The target is a DUF458 domain-containing protein from Eubacteriales.

Target sequence: MYSLTYGEVSFQEMVSIIKAYAVQDQDLEYVIAVGTDSQNSDFTKVPVTVGIHRIINKVGKGGIYFYEIKKIKKINNIRQKIFYETNLSIELALKLNHTFEESNIPHEIQVHVDVGYNGPTSQYVSEIKGWVKACGFQCIIKPDSYMASSVANRLSK

Starting nanobody binder: QVQLVESGGGLVQPGGSLRLSCAASGITSDIPVGGWYRQAPGKQRELVARSIGEDYTKYADSVKGRFTISRDNDKSTVYLQMNSLKPEDTAVYYCNIFELNLERGEVRESWGQGTQVTVSS

Backbone model:
Amino acid sequence: MYSLTYGEVSFQEMVSIIKAYAVQDQDLEYVIAVGTDSQNSDFTKVPVTVGIHRIINKVGKGGIYFYEIKKIKKINNIRQKIFYETNLSIELALKLNHTFEESNIPHEIQVHVDVGYNGPTSQYVSEIKGWVKACGFQCIIKPDSYMASSVANRLSK
Amino acid sequence: QVQLVESGGGLVQPGGSLRLSCAASGITSDIPVGGWYRQAPGKQRELVARSIGEDYTKYADSVKGRFTISRDNDKSTVYLQMNSLKPEDTAVYYCNIFELNLERGEVRESWGQGTQVTVSS
């Protein structure tokens, strides 16, 4: 895992940093968010991103994030790409969730997916939301899926 | 088309054990999530246990330590071992699976028909 603030870190080091951030101010709520880039500009590099954000007045702003670049075969089919990227996000979210449950730290994990009810991906929304929920996570879609659109996209370029 | 067949239900005394099986036929892809739900008369269907991926499980608080979910991916079968059964566990138990095909970009949810579990003295 890589962080712009901490450089290269192991998964356990990343978890320790996230835990420390979550307890820094006990009066604040935090959300853990996981996302994967759905951009078509380069299918050989796929950042899987995880972040922790402070909730201030019901808005998640600021925080820290980490990423790992997966190298994959190029996927030209956008449906196939979205499902593949969703699966990567779920795998990381499961690993994070397991670690936090072992520590008995209250947490919520969101999986962000770059699909929405408006546009070419609208037909996938119900399937993806059902799947992410079945894995135990909130599914965040467009326009609120910033971990799968704005953050992960900048890292893939 | 995927079909789910539950088995292993029945009548058992309190403190007894049952093992439920859910055999899935027509599976052509991976099963990322498999689980058991239950519904007692006049109540909403509730989660009992889920097996997620290779290593992760989730249990309802009321069954933790008594029930164990497992699966055999080679046989496309999900199991629920139910120990120390209580009258409160009386319900119809439903198998639920998700089938994932990454090459087609598909995920499909399927439900079994249900199997009755009755725990009475």
């Amino acid at each position: 895992m890589y962080s712009l603030t901490y450089g290269e870190v192991s998964f356990q080091e990343m978890v320790s940093i996230i835990k420390a951030y979550a307890v820094q101010d006990q009066d604040l709520e935090y959300v853990i968010a996981v996302g994967t880039d759905s951009q078509n500009s380069d299918f050989t590099k796929v950042p899987v991103t995880v972040g922790i954000h402070r909730i201030i007045n019901k808005v998640g702003k600021g925080g820290i994030y980490f990423y790992e670049i997966k190298k994959i075969k190029k996927i030209n089919n956008i449906r196939q790409k979205i499902f593949y990227e969703t699966n990567l996000s779920i795998e990381l979210a499961l690993k994070l969730n397991h670690t936090f449950e072992e520590s008995n730290i209250p947490h919520e994990i969101q999986v962000h997916v770059d699909v929405g009810y408006n546009g070419p991906t609208s037909q996938y929304v119900s399937e993806i939301k059902g799947w992410v929920k079945a894995c135990g996570f909130q599914c965040i879609i467009k326009p609120d899926s910033y971990m799968a659109s704005s953050v992960a996209n900048r890292l893939s370029k | 088309q995927v079909q789910l067949v539950e088995s292993g239900g029945g009548l058992v005394q309190p403190g007894g054990s049952l093992r439920l099986s859910c055999a899935a036929s027509g599976i052509t892809s991976d099963i990322p999530v498999g689980g058991w739900y239950r519904q007692a008369p006049g109540k909403q269907r509730e989660l009992v246990a889920r097996s997620i991926g290779e290593d992760y499980t989730k249990y309802a608080d009321s069954v933790k330590g008594r029930f164990t979910i497992s699966r055999d991916n080679d046989k496309s079968t999900v199991y629920l071992q139910m120990n120390s059964l209580k009258p409160e566990d009386t319900a119809v138990y439903y198998c639920n699976i998700f089938e994932l095909n990454l090459e087609r970009g598909e995920v499909r949810e399927s439900w079994g028909q249900g199997t009755q579990v009755t725990v009475s003295s």

All structures and outcomes here are computed rather than measured, with effects on binding judged from the interfaces of predicted complexes.

What does V33K do in the binder's CDR1, where valine rests against target A134?

Prediction: The mutant comes out far behind the starting design, which remains the incumbent. No reliable binding arrangement emerges, perhaps because a long, charged lysine fits poorly against a small nonpolar patch.

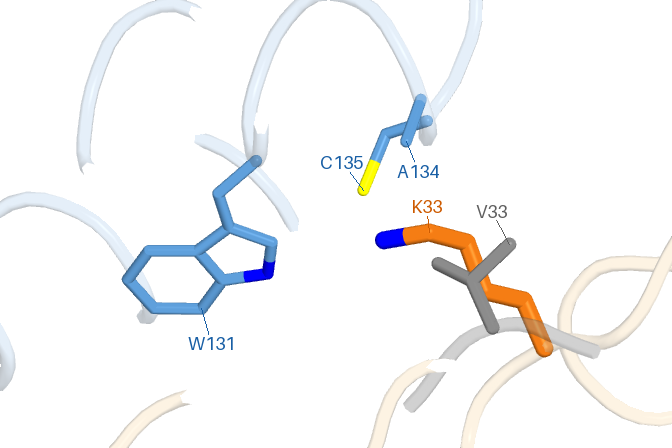
V33K beside target W131, A134 and C135, with the old side chain gray, the new one orange and target residues blue. These views use one predicted model apiece and draw its polar contacts as dashes; the text follows the consensus of the predictions, so the two can differ.

How does G53Q fare in CDR2, where glycine has no lasting contact with the target?

Prediction: The calculation favors it, and it becomes the incumbent. Glutamine reaches target L94, plausibly adding packing where glycine has no side chain to offer.

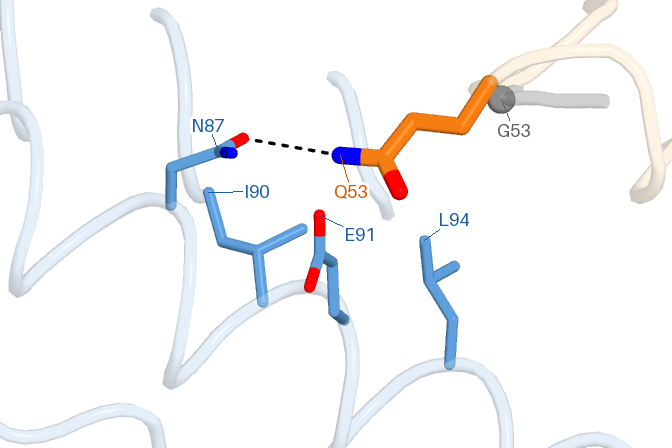
G53Q near target N87, I90, E91 and L94.

Binder R50 lies against target A134 and hydrogen-bonds to the backbone of K133 and A134, while L102 in CDR3 meets target F83, Y84 and N87. What follows from R50V/L102M?

Prediction: The mutant is about level with the incumbent and is not kept. Methionine retains leucine's partners, while valine only grazes A134. Arginine's hydrogen bonds appear dispensable, at least in this pairing.

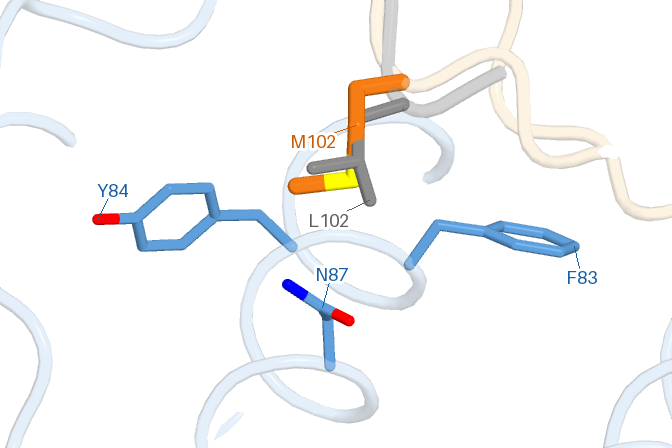
L102M beside target F83, Y84 and N87.

What about Y56M/L100I, which replaces a CDR2 tyrosine lying against target L94 and H98 and a CDR3 leucine touching target W131?

Prediction: It is strongly disfavored, and no convincing complex forms. Losing the ring or moving the branch point nearer the backbone could spoil packing, but the two effects cannot be separated.

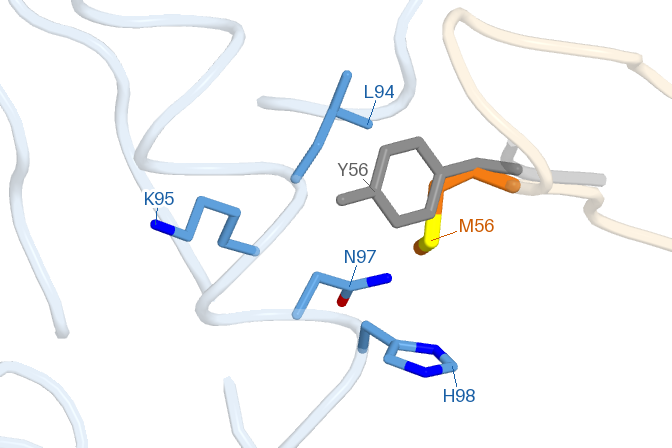
Y56M near target L94, K95 and H98.

In CDR3, F98 covers target G130, W131 and A134, and V107 sits against target F83, E127 and W131. How does F98S/V107K compare?

Prediction: It falls far behind, with no dependable placement on the target. Both replacements put polar side chains on a largely nonpolar helical surface, so either could be responsible.

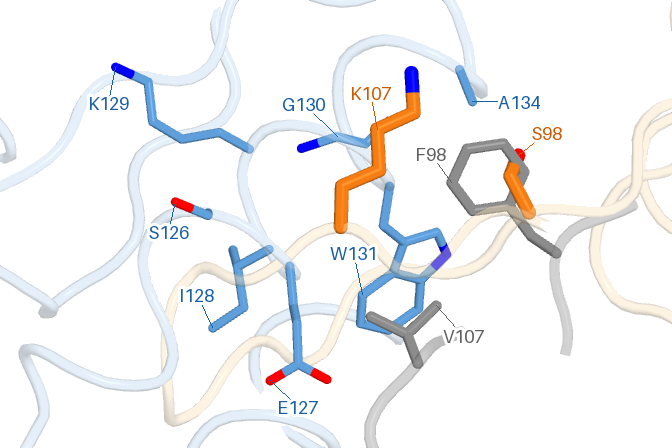
F98S/V107K laid onto the earlier design's pose, near target E127, G130, W131 and A134.

What comes of P32A/D55S, when the CDR1 proline only brushes target W131 and the CDR2 aspartate has no regular partner?

Prediction: This pair comes out ahead and joins G53Q in the incumbent. Alanine still brushes W131 and serine finds no partner, so the contacts do not explain the gain.

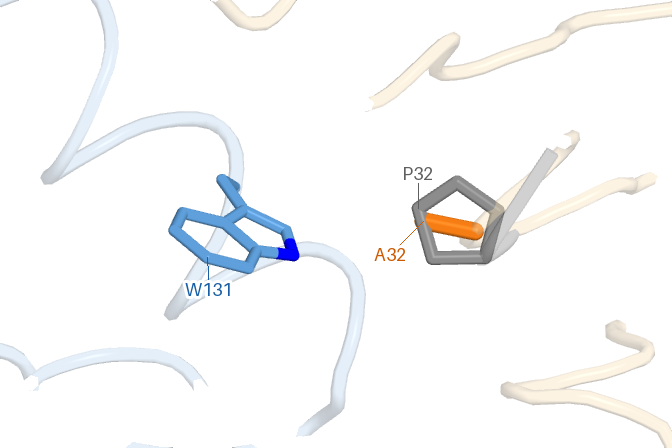
P32A beside target W131.

Binder R50 contacts target A134 and bonds to its backbone, while the backbone of G105 in CDR3 hydrogen-bonds to target R79. What does R50W/G105R bring?

Prediction: The calculation heavily disfavors it and yields no trustworthy arrangement. Tryptophan may be too bulky, or the new arginine may distort the loop or repel target R79.

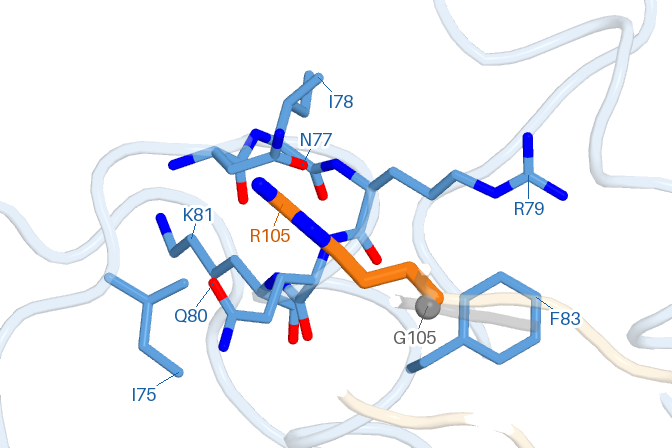
G105R laid onto the earlier design's pose, near target R79, Q80 and F83.

What is the effect of E99W, at a CDR3 position without steady target contact?

Prediction: The result is essentially unchanged, and the incumbent stays. Tryptophan also fails to engage the target, suggesting that this side chain lies outside the interface.

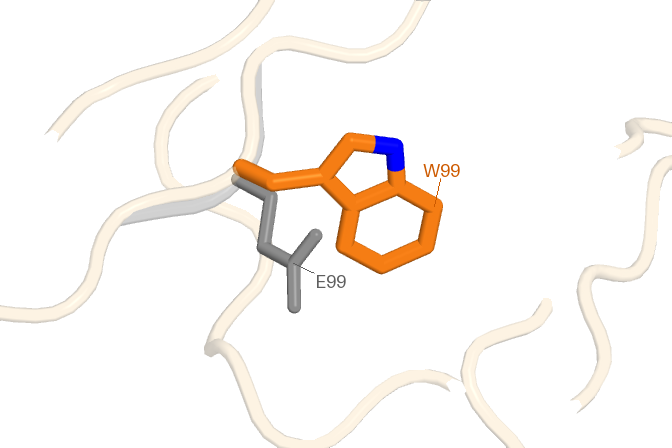
E99W, with no target residue close enough to be drawn.

And I52W, where the CDR2 isoleucine nestles against target L94 and C135?

Prediction: This mutant trails by a wide margin. It has no well-defined binding position, which suggests that the space between these helical residues cannot take a large ring system.

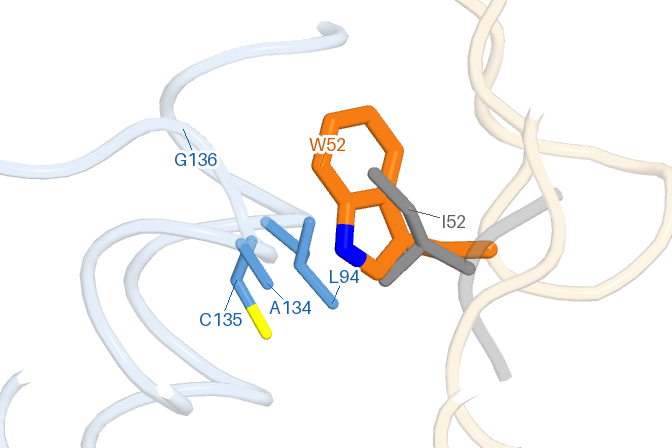
I52W near target L94, A134, C135 and G136.

How does G105L perform, replacing the glycine whose backbone bonds to target R79?

Prediction: It is sharply disfavored, with no reliable complex. Leucine is uncharged, so repulsion cannot account for both mutants at this position. More likely, the loop needs glycine's small size or unusual backbone angles.

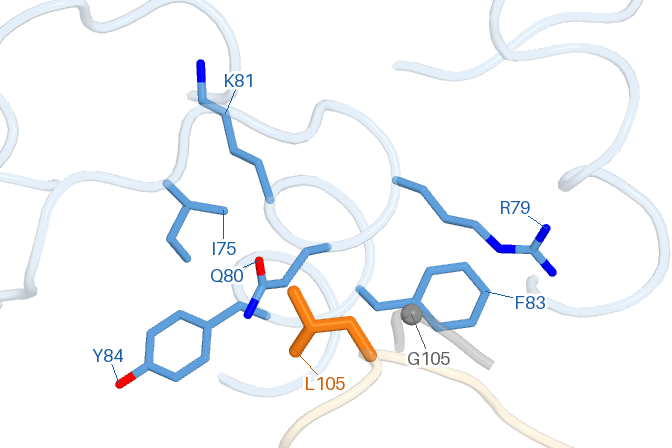
G105L laid onto the earlier design's pose, near target R79, Q80, F83 and Y84.

Binder A32 lightly touches target W131, and binder Y56 leans on target L94 and H98. Where does A32G/Y56L land?

Prediction: It lands far behind. Glycine loses W131 and leucine only skims L94. In CDR3, L102 loses target F83, and V107 loses its packing and backbone hydrogen bond with target E127. A looser CDR1 or the missing ring may shift the whole binder.

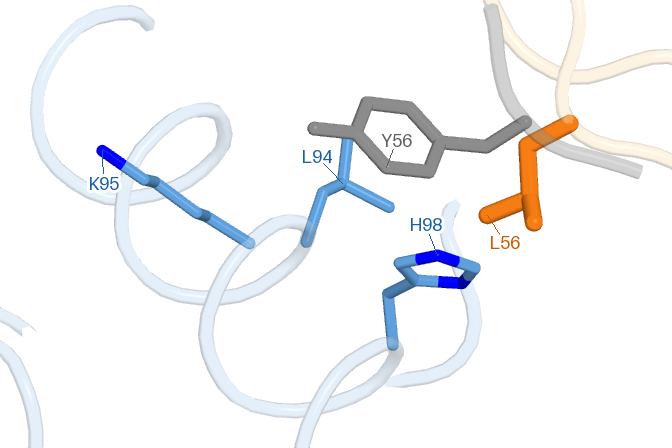
Y56L near target L94, K95 and H98.

What happens with I52Y/Y56F, given that isoleucine touches target L94 and C135 and tyrosine touches target L94 and H98?

Prediction: The pair is strongly disfavored. Both positions keep their partners and F56 adds target K95, but binder V33 loses target A134. A ring at 52 may wedge the surfaces apart, consistent with I52W, though losing the hydroxyl at 56 could also matter.

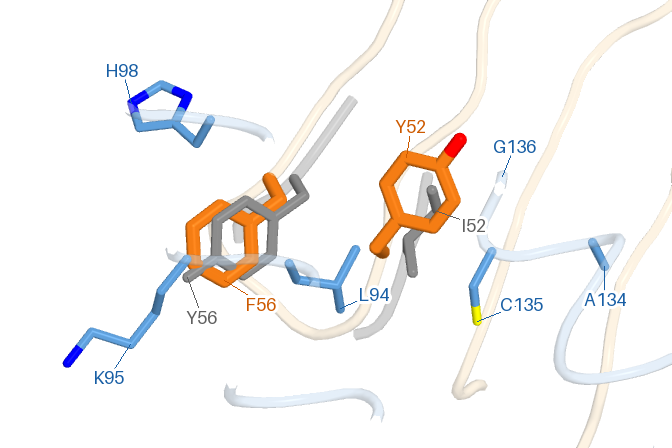
I52Y/Y56F near target L94, K95, H98, A134 and C135.

What does R50W do alone, replacing the arginine that packs against and hydrogen-bonds to target A134?

Prediction: It comes out behind. Tryptophan spreads over target A134, C135 and G136 but makes no hydrogen bond. Since the mutant with valine here holds level without that bond, bulk seems the likelier problem.

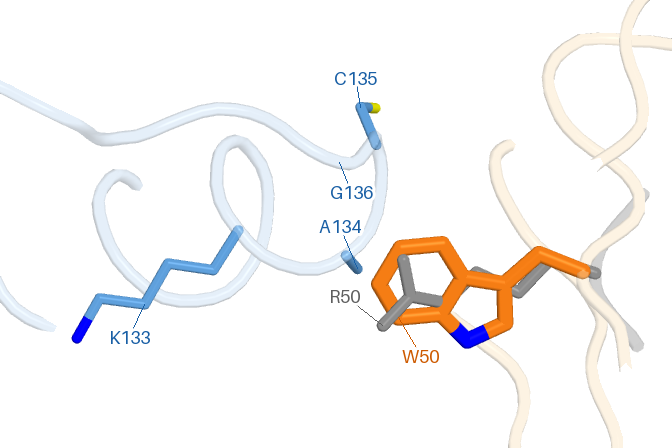
R50W beside target K133, A134, C135 and G136.

How about Y56F/L100F, changing the tyrosine on target L94 and H98 together with the leucine on target W131?

Prediction: The mutant finishes far behind, without a credible placement. Phenylalanine at 100 might crowd W131. However, both mutants containing Y56F fare badly, so that modest replacement cannot be assumed harmless.

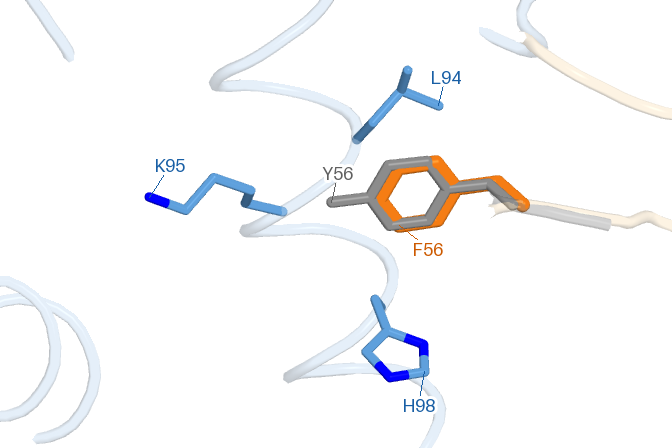
Y56F near target L94, K95 and H98.

Binder L102 contacts target F83, Y84 and N87, while binder V107 contacts target F83, E127 and W131 and bonds to E127 through its backbone. What results from L102T/V107I?

Prediction: The calculation disfavors it by a large margin. Threonine only grazes target Q80, F83, Y84 and N87, and isoleucine keeps valine's packing but loses the hydrogen bond. Either loss could loosen CDR3's hold.

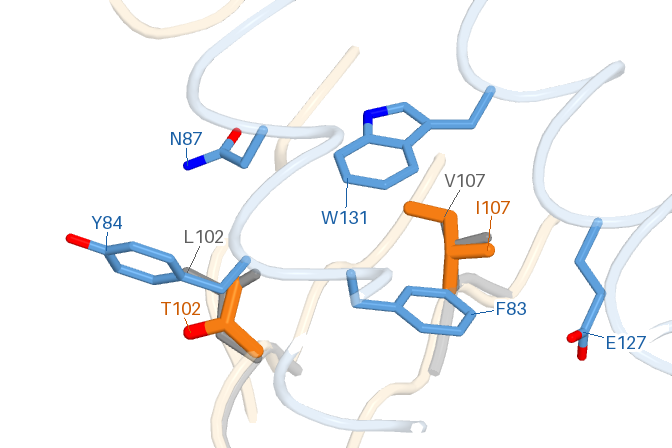
L102T/V107I near target F83, Y84, N87, E127 and W131.

What does E54G/E106S do, when the CDR2 glutamate has no steady partner and the CDR3 glutamate just reaches target R79, F83 and E127?

Prediction: It comes out ahead and becomes the incumbent. Contacts at both positions stay the same, but binder Q53 trades packing on target L94 for a hydrogen bond to target W131, and binder L102 loses target Y84. Glycine may let CDR2 resettle, or serine may ease repulsion from E127; neither is tested alone.

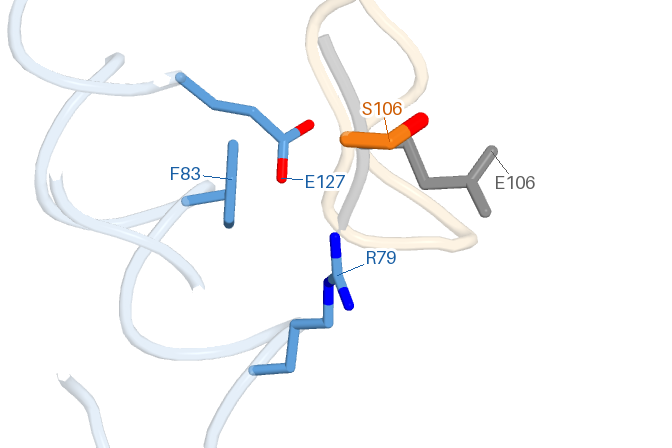
E106S near target R79, F83 and E127.

How does S29G fare, at a CDR1 serine with no persistent target contact?

Prediction: It roughly ties with the incumbent and is not carried forward. Glycine makes no steady contact either. A backbone hydrogen bond appears between binder E103 and target Q80, without evident benefit.

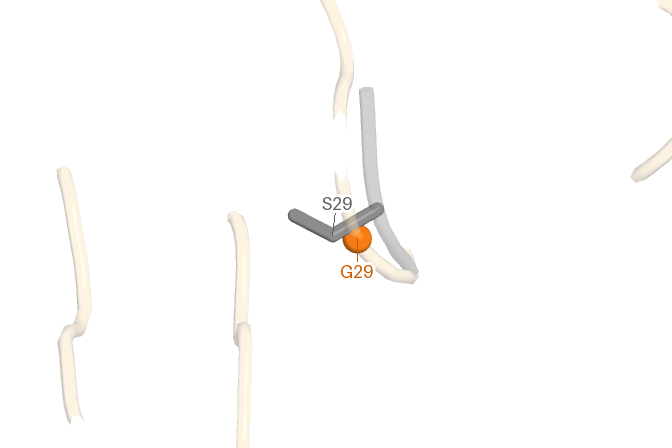
S29G, with no target residue close enough to be drawn.

What about L102D, where leucine now rests on target F83 and N87?

Prediction: The replacement is disfavored. Aspartate makes a backbone hydrogen bond to target Q80 but gives up leucine's packing, probably because a short, charged side chain is a poor match for the ring of F83.

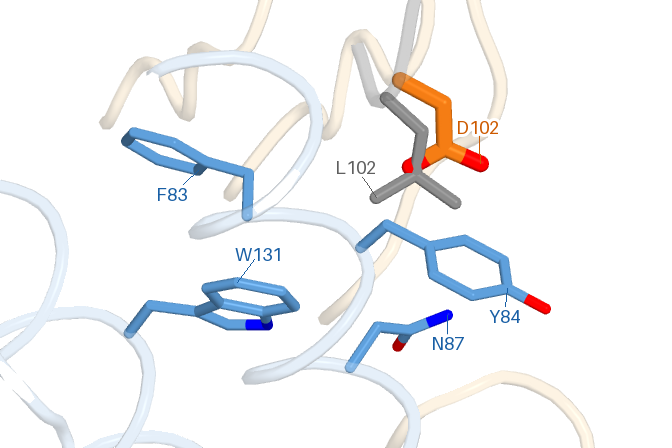
L102D near target F83, Y84, N87 and W131.

The best design overall carries P32A/G53Q/E54G/D55S/E106S. It comes out far ahead of the start in the prediction, with a confidently modelled interface.

Final sequence: QVQLVESGGGLVQPGGSLRLSCAASGITSDIAVGGWYRQAPGKQRELVARSIQGSYTKYADSVKGRFTISRDNDKSTVYLQMNSLKPEDTAVYYCNIFELNLERGSVRESWGQGTQVTVSS

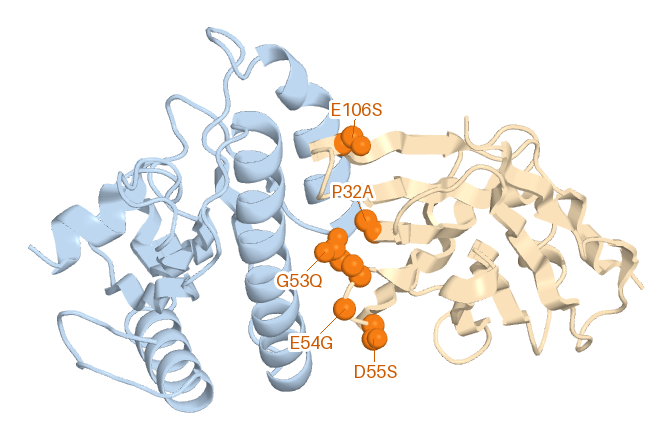
The whole final complex, with the target pale blue, the binder pale orange and side chains that differ from the start as orange spheres.

What does this target want from a binder?

The predictions favor closely sized hydrophobic side chains against its helices. In CDR3, F98 covers target G130, W131 and A134, L100 meets W131, L102 meets F83 and N87, and V107 meets F83 and W131. Methionine also appears acceptable at 102. Elsewhere, binder V33 sits on target A134, I52 on L94 and C135, and Y56 on L94 and H98. Support for binder positions 56, 98, 100 and 107 comes from their contacts and from paired replacements only.

Hydrogen bonds complete the modelled interface: the backbones of binder G105 and V107 reach target R79 and E127, and binder Q53 reaches target N87 and W131. Glutamine at 53 is the only individually isolated gain. Binder R50 bonds to the backbone of target A134, though that bond seems optional. Small, neutral residues at binder positions 32, 54, 55 and 106 are favored in the pairs tried.

The calculations argue against charge at binder positions 33 and 102, large aromatic rings at 50 and 52, and a bulky side chain in place of glycine at 105. Extra contacts alone do not ensure stronger predicted binding.